The target is a response regulator from an unclassified Nitrospira.

Target sequence: MRILVVEDDERIVAFMKRGLEAEDFTVDVALGTSQALDLINSQGYDLLIIDIYLGPDDGLEFCETLRQHHTHLPIVIMTAKGTLETDRTSKAAGANAYLAKPFAFQDLIETIARLGPEREPHDSVLELRSHPPSTPKTN

Starting minibinder sequence: QSSKEIIEELLNLVKKLIEEYGYEGARDNLMIMKSFLEYIIRRYFEAGKGLSEEDVEEYLEEVESVIEEAEAAEQ

This is the structural model for those sequences.
């Protein structure tokens, strides 16, 4: 599974890349939306992880733009503002899930497993009918 | 690059974030980095990547201590 992480803080990027690689994902990194778009246009990705706050760029606007050309690409939004309004605006922008900071790395891994290409094809096909849970009971 | 070198590099990034923004300025990112680093430490141990059980305990304590000291410094 190939993942693109779009995050402008090199320190957060280092943690995400190392953590996702420890789970045997292939991880590319973009520090901004221009670099991310170049990578998306040149590579095939199975899932995107996009921070809302990308310095001068808005990750939700980027998500909206991507969705116009990539209808089914799974997109996970990371945000420092984990409000109900942020959840609504992320879904309206076309994100498949969002993770409010601070979140546990296990929550990210579980989100990827739910949205990405399956490790076992049967489970992924059967489970993708469910909409994102608004608040999972166990986490 | 060894598992210990990676963990120590990541710990140093936590310390640098604290130096740049302070605990309150970096609080949400610190909690994420803590969770990620703890996950990575345990994962490396489970994968047999050169960590002993004592290494895990020491690194987990160090992660907690770095953040607690930063929080206390702002009280």
């Amino acid at each position: 599974m190939r993942i693109l992480v779009v995050e402008d803080d090199e320190r957060i990027v280092a943690f995400m890349k190392r953590g996702l690689e420890a789970e045997d994902f292939t991880v590319d990194v973009a520090l901004g939306t221009s670099q991310a778009l170049d990578l998306i246009n040149s590579q095939g990705y199975d899932l995107l992880i996009i921070d809302i706050y990308l310095g001068p760029d808005d990750g939700l606007e980027f998500c909206e733009t991507l969705r116009q050309h990539h209808t089914h690409l799974p997109i996970v939004i990371m945000t420092a503002k984990g409000t109900l309004e942020t959840d609504r605006t992320s879904k309206a922008a076309g994100a498949n899930a969002y993770l409010a900071k601070p979140f546990a790395f296990q929550d990210l891994i579980e989100t990827i497993a739910r949205l990405g290409p399956e490790r076992e094809p049967h489970d992924s096909v059967l489970e993708l009918r469910s909409h994102p849970p608004s608040t999972p009971k166990t986490n | 690059q060894s598992s210990k070198e990676i963990i120590e590099e990541l710990l140093n990034l936590v310390k640098k974030l604290i130096e740049e923004y302070g605990y309150e300025g970096a609080r949400d990112n610190l909690m994420i980095m803590k969770s990620f680093l703890e996950y990575i430490i345990r994962r490396y141990f489970e994968a047999g990547k050169g960590l002993s059980e004592e290494d895990v305990e020491e690194y987990l304590e160090e992660v907690e201590s770095v953040i607690e000291e930063a929080e206390a410094a702002e009280q």

Every structure and effect described here is computed by a model that predicts and rates the interface; none is measured.

## Trial 1: Positions 10, 20 and 36

What do L10->I, E20->D and F36->W do to the starting binder?

Predicted affinity falls sharply, so the start remains the baseline. D20 keeps the salt bridge to target R11, but I10 loses target A14, and binder L13 loses target F15. W36 keeps the old hydrophobic partners and adds target L108. Its bulk, or the branching of I10, may disturb the fit around F15.

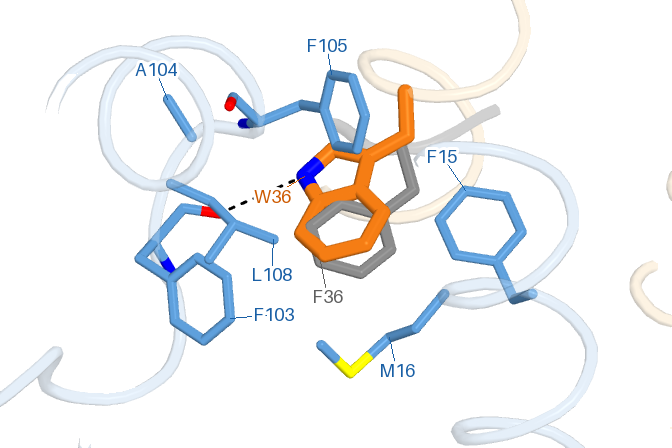
F36->W, with the old side chain in gray, the new in orange, and target F15, M16, F103, A104, F105 and L108 in blue. Each close-up shows one of several predicted models, with close polar atoms joined by dashes; some don't hold up in repeat predictions, and the text doesn't count them.

## Trial 2: Positions 9 and 10

How does the binder fare with E9->M and L10->V in its first helix?

It is far less likely to bind, by the model, and both substitutions are dropped. In the baseline, E9 only grazes target R18, while L10 rests against target A14, F15 and R18. Valine may be too short to cover that patch, but the model cannot place this variant reliably, so its contacts are unknown.

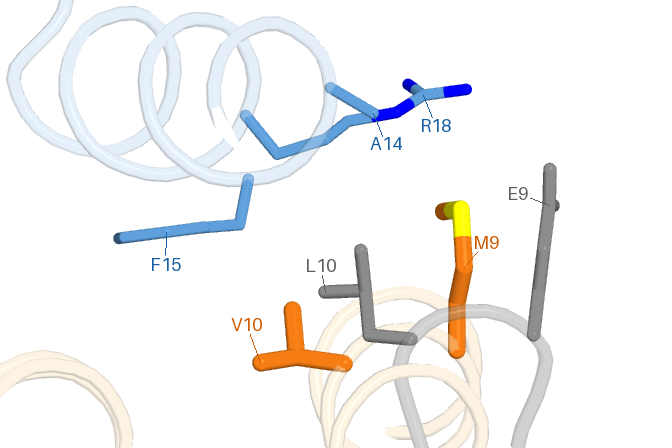
L10->V and E9->M, shown with target A14, F15 and R18.

## Trial 3: Positions 37, 40 and 44

What happens with L37->I, I40->Y and Y44->M in the second helix?

Predicted affinity falls, and the baseline stands. I37 nearly loses touch with target F15, Y40 trades target R18 and G19 for A22, and M44 finds no lasting partner. Binder F36 also shifts, gaining target G19 but losing M16 and F103, which suggests that the helix sits less snugly.

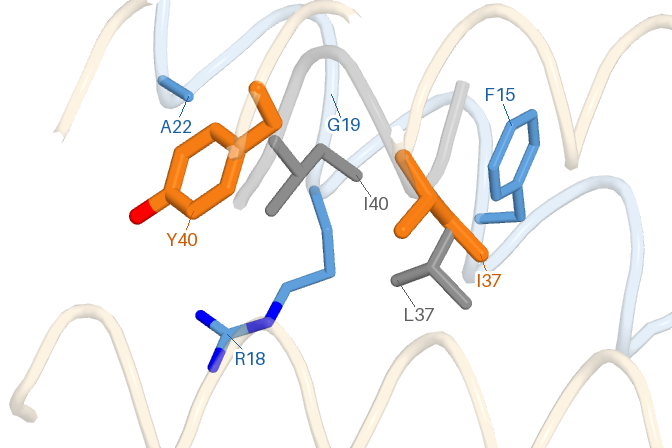
I40->Y and L37->I beside target F15, R18, G19 and A22.

## Trial 4: Positions 9, 33 and 44

What is the effect of combining E9->A, M33->F and Y44->L?

The model rates this variant less likely to bind, so it is set aside. F33 keeps methionine's contacts with target R11 and F15 and adds I12. A9 and L44 give up only faint contacts around target R18 and A22. These changes do not clearly explain the loss.

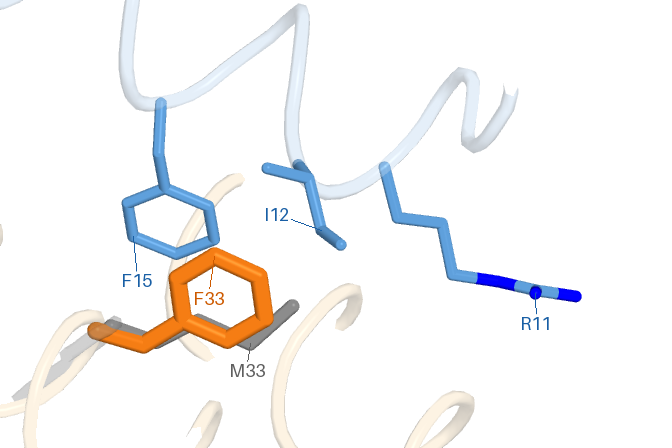
M33->F with target R11, I12 and F15.

## Trial 5: Positions 10 and 31

Where do L10->F and M31->L take the design?

Predicted affinity goes down, and neither is kept. F10 meets target A14, F15 and R18 as leucine does, and L31 firms up a marginal contact with target P102. However, binder I40 loses target R18, so the larger ring may be disturbing a patch that both helices share.

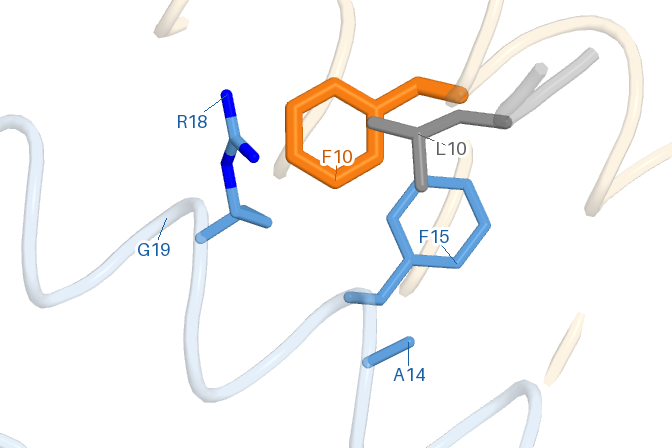
L10->F near target A14, F15, R18 and G19.

## Trial 6: Positions 14 and 37

What comes of adding aromatic rings through V14->W and L37->F?

Binding becomes less likely, by the model, and the start is still the baseline. Both positions touch target F15 before and after, and binder Y21 gains a contact with target R11. The contacts leave the result unexplained, though two larger side chains may crowd a ring that valine and leucine already cover.

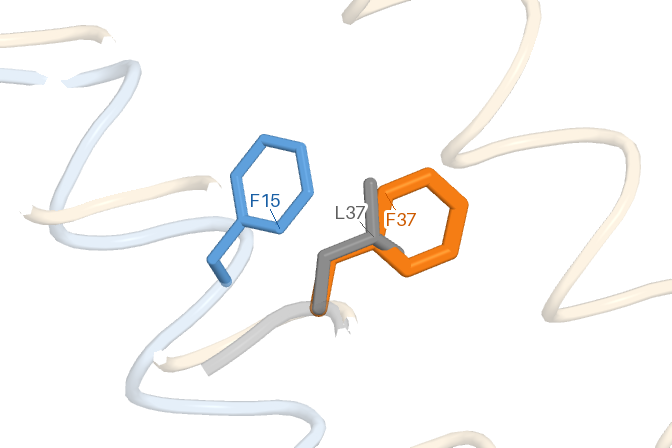
L37->F next to target F15.

## Trial 7: Position 47

What does A47->K do farther along the second helix?

Predicted affinity rises, and this variant becomes the baseline. Alanine has no consistent partner, whereas lysine reaches far enough to hydrogen-bond to the backbone of target A22 and form a salt bridge with target D24. As the only substitution, it earns the credit, probably by extending the interface to this polar edge.

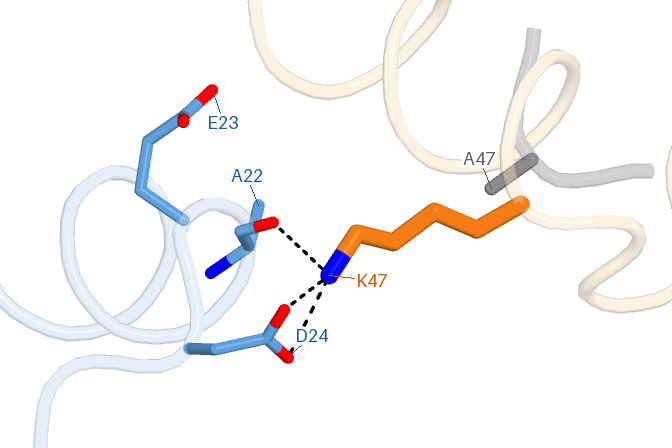
A47->K with target A22, E23 and D24.

## Trial 8: Positions 10, 36 and 39

How does the K47 baseline respond to L10->R, F36->I and Y39->I?

Predicted affinity is about unchanged, and the substitutions are not adopted. R10 still touches target F15 and hydrogen-bonds to the backbone of A14, but brings its positive charge near target R18. I36 keeps target F15, M16 and F105 while losing F103, and I39 lacks tyrosine's hydrogen bond to target E23. Gains and losses may cancel.

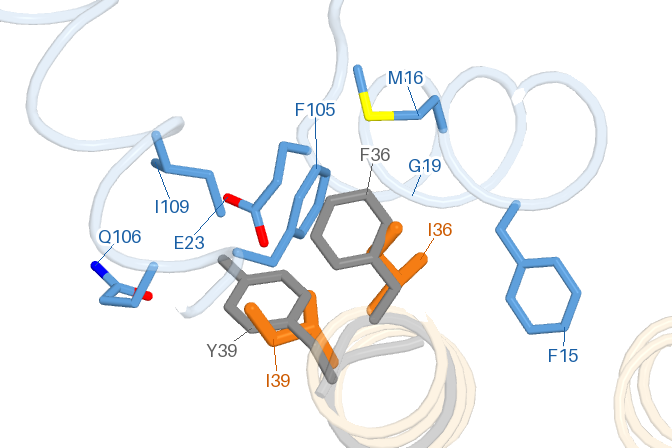
F36->I and Y39->I among target residues including F15, M16, E23 and F105.

## Trial 9: Positions 29, 32 and 33

What follows from N29->Y, I32->L and M33->Y?

The design is about as likely to bind as before, by the model, so the baseline stays. Y29 still lies against target I12, and Y33 against target R11, I12 and F15. L32 exchanges target K101 for I12. With much the same surface covered, the larger rings appear to add little.

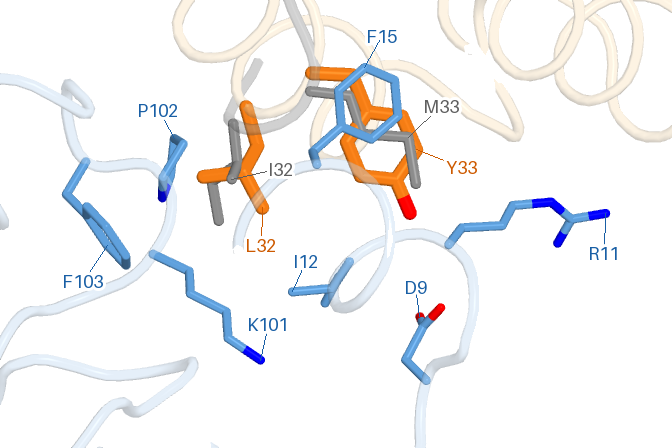
M33->Y and I32->L with target residues including R11, I12, F15 and P102.

## Trial 10: Positions 20 and 47

What if E20->Q and K47->F replace two charges with neutral side chains?

There is a large fall in predicted affinity, and both are discarded. Q20 loses the salt bridge to target R11. F47 only brushes target A22, with neither the backbone hydrogen bond nor the bridge to target D24. Losing polar links at both ends of the interface is the likely cause, though their shares cannot be separated.

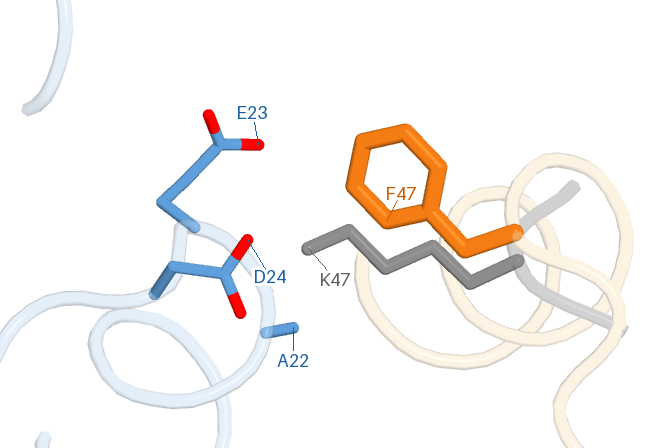
K47->F beside target A22, E23 and D24.

## Trial 11: Position 6

How does I6->W fare near the start of the first helix?

The model finds binding less likely, so I6 stays. Tryptophan leans on target R18 just as isoleucine does, but binder Q1 loses its hydrogen bond to that arginine. The large ring seems to displace a useful polar contact while gaining no new partner.

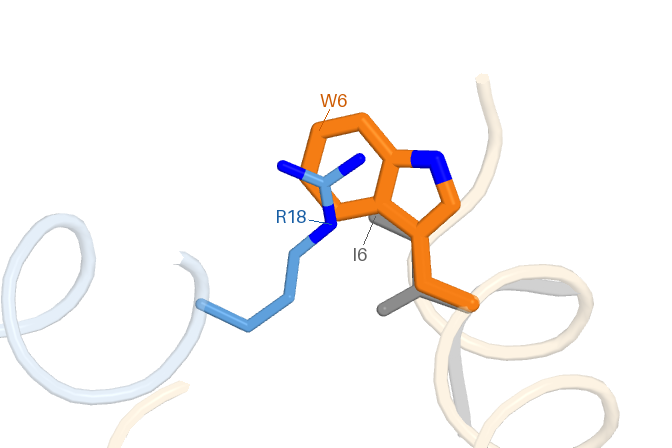
I6->W next to target R18.

## Trial 12: Positions 17 and 28

What is the result of pairing L17->E with D28->T?

Predicted affinity rises sharply, and both join K47 in the baseline. E17 keeps leucine's contact with target R11 and adds a salt bridge to it, despite lying near the like-charged target D9. T28 touches target K101 as well as P102. Elsewhere, binder N29 gains a hydrogen bond to target D9, and binder I32 and F36 reach target I12 and L108, respectively. The new charge pair and a closer seating of the second helix may both contribute.

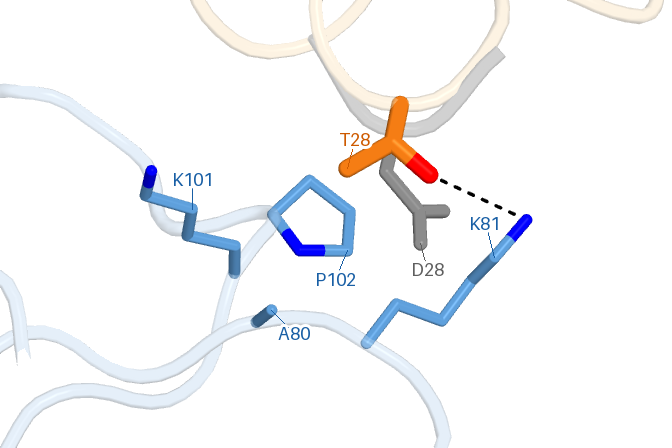
D28->T with target A80, K81, K101 and P102.

## Trial 13: Position 16

What does K16->W do to this baseline?

Predicted affinity holds roughly steady, and tryptophan is not carried forward. Both side chains only skim target R11, so the ring apparently finds no useful surface to cover.

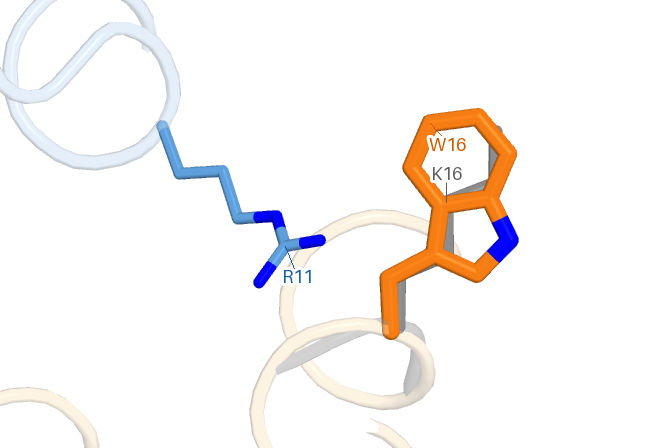
K16->W near target R11.

## Trial 14: Position 20

What happens when E20->W is made alone?

Predicted affinity falls, so the baseline keeps E20. Tryptophan gives up the salt bridge to target R11 and makes no persistent contact of its own. Binder Y21 picks up a hydrogen bond to R11, and binder E17 is no longer close to target D9, but these changes apparently fail to replace the charge pair.

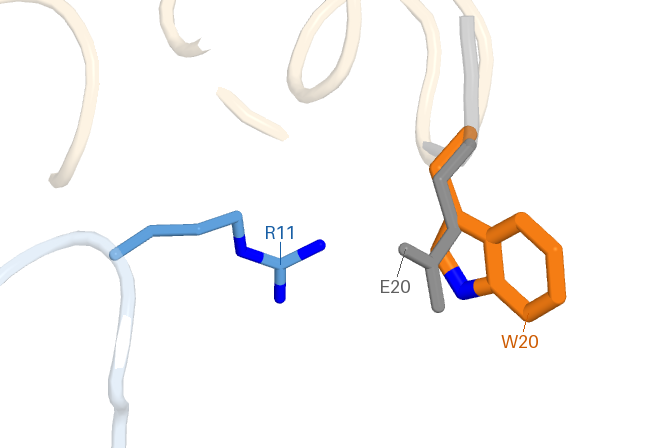
E20->W shown with target R11.

## Trial 15: Positions 17 and 32

How do E17->K and I32->Q affect the binder?

They leave it less likely to bind, by the model, and are dropped. K17 forms a salt bridge with target D9 but sets a positive charge beside target R11. Q32 hydrogen-bonds to the backbone of target F103 while losing I12 and K101. The new polar bonds may be worth less than the R11 pairing and nonpolar contacts they replace.

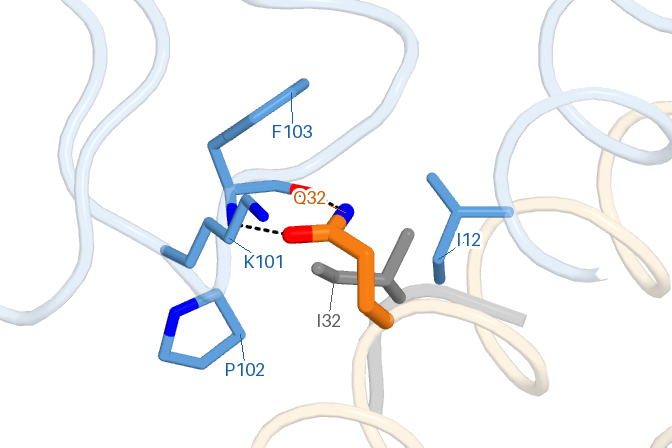
I32->Q among target I12, K101, P102 and F103.

## Trial 16: Positions 16, 36 and 47

What do K16->E, F36->T and K47->Q do together?

Predicted affinity rises, and all three enter the baseline. E16 turns a glancing contact with target R11 into a salt bridge. The smaller T36 keeps target F15 and F105 but loses M16, F103 and L108. Q47 retains the hydrogen bond to the backbone of target A22 without the D24 bridge. Binder I32 gains target F103, and binder Y39 gains target Q106 and I109. The added bridge and rearranged packing may outweigh the losses, but no substitution is tested alone.

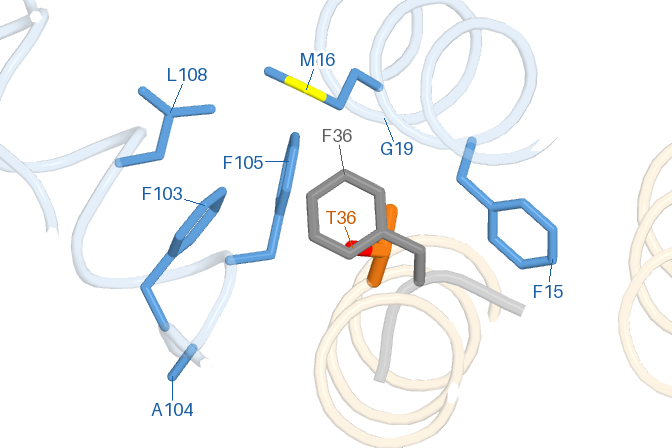
F36->T with target residues including F15, M16, F103, F105 and L108.

## The resulting design

The design from trial 16 is the best overall, with predicted affinity far above the start and a confidently modelled interface. Relative to the start, it carries K16->E, L17->E, D28->T, F36->T and A47->Q.

Final sequence: QSSKEIIEELLNLVKEEIEEYGYEGARTNLMIMKSTLEYIIRRYFEQGKGLSEEDVEEYLEEVESVIEEAEAAEQ

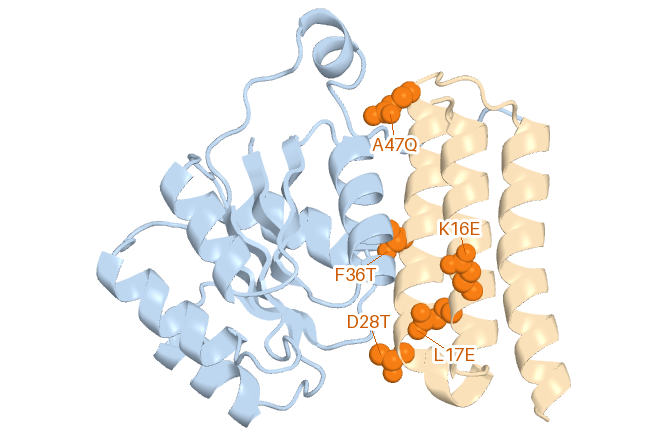
The final complex, with the target in pale blue, the binder in pale orange, and side chains that differ from the start as orange spheres.

## What does this target want from a binder?

The predictions favor acidic side chains around target R11, with glutamate at binder positions 16, 17 and 20; the evidence is most direct for E20. Around target F15, they favor moderately sized hydrophobic residues: binder L10, L13, V14, M33 and L37, with I6 and I40 against target R18.

On the binder's second helix, T28, I32 and S35 follow the target stretch from K101 to F105, and position 36 can be as small as threonine. Binder Y39 and R43 supply a hydrogen bond and a salt bridge to target E23. Position 47 suits a long hydrogen-bond donor, lysine or glutamine, that reaches the backbone of target A22.

The predictions argue against tryptophan at binder positions 6 and 20. Combined substitutions also suggest avoiding lysine at 17, isoleucine or valine at 10, and larger aromatic side chains at 10, 14, 36, 37, 40 and 47.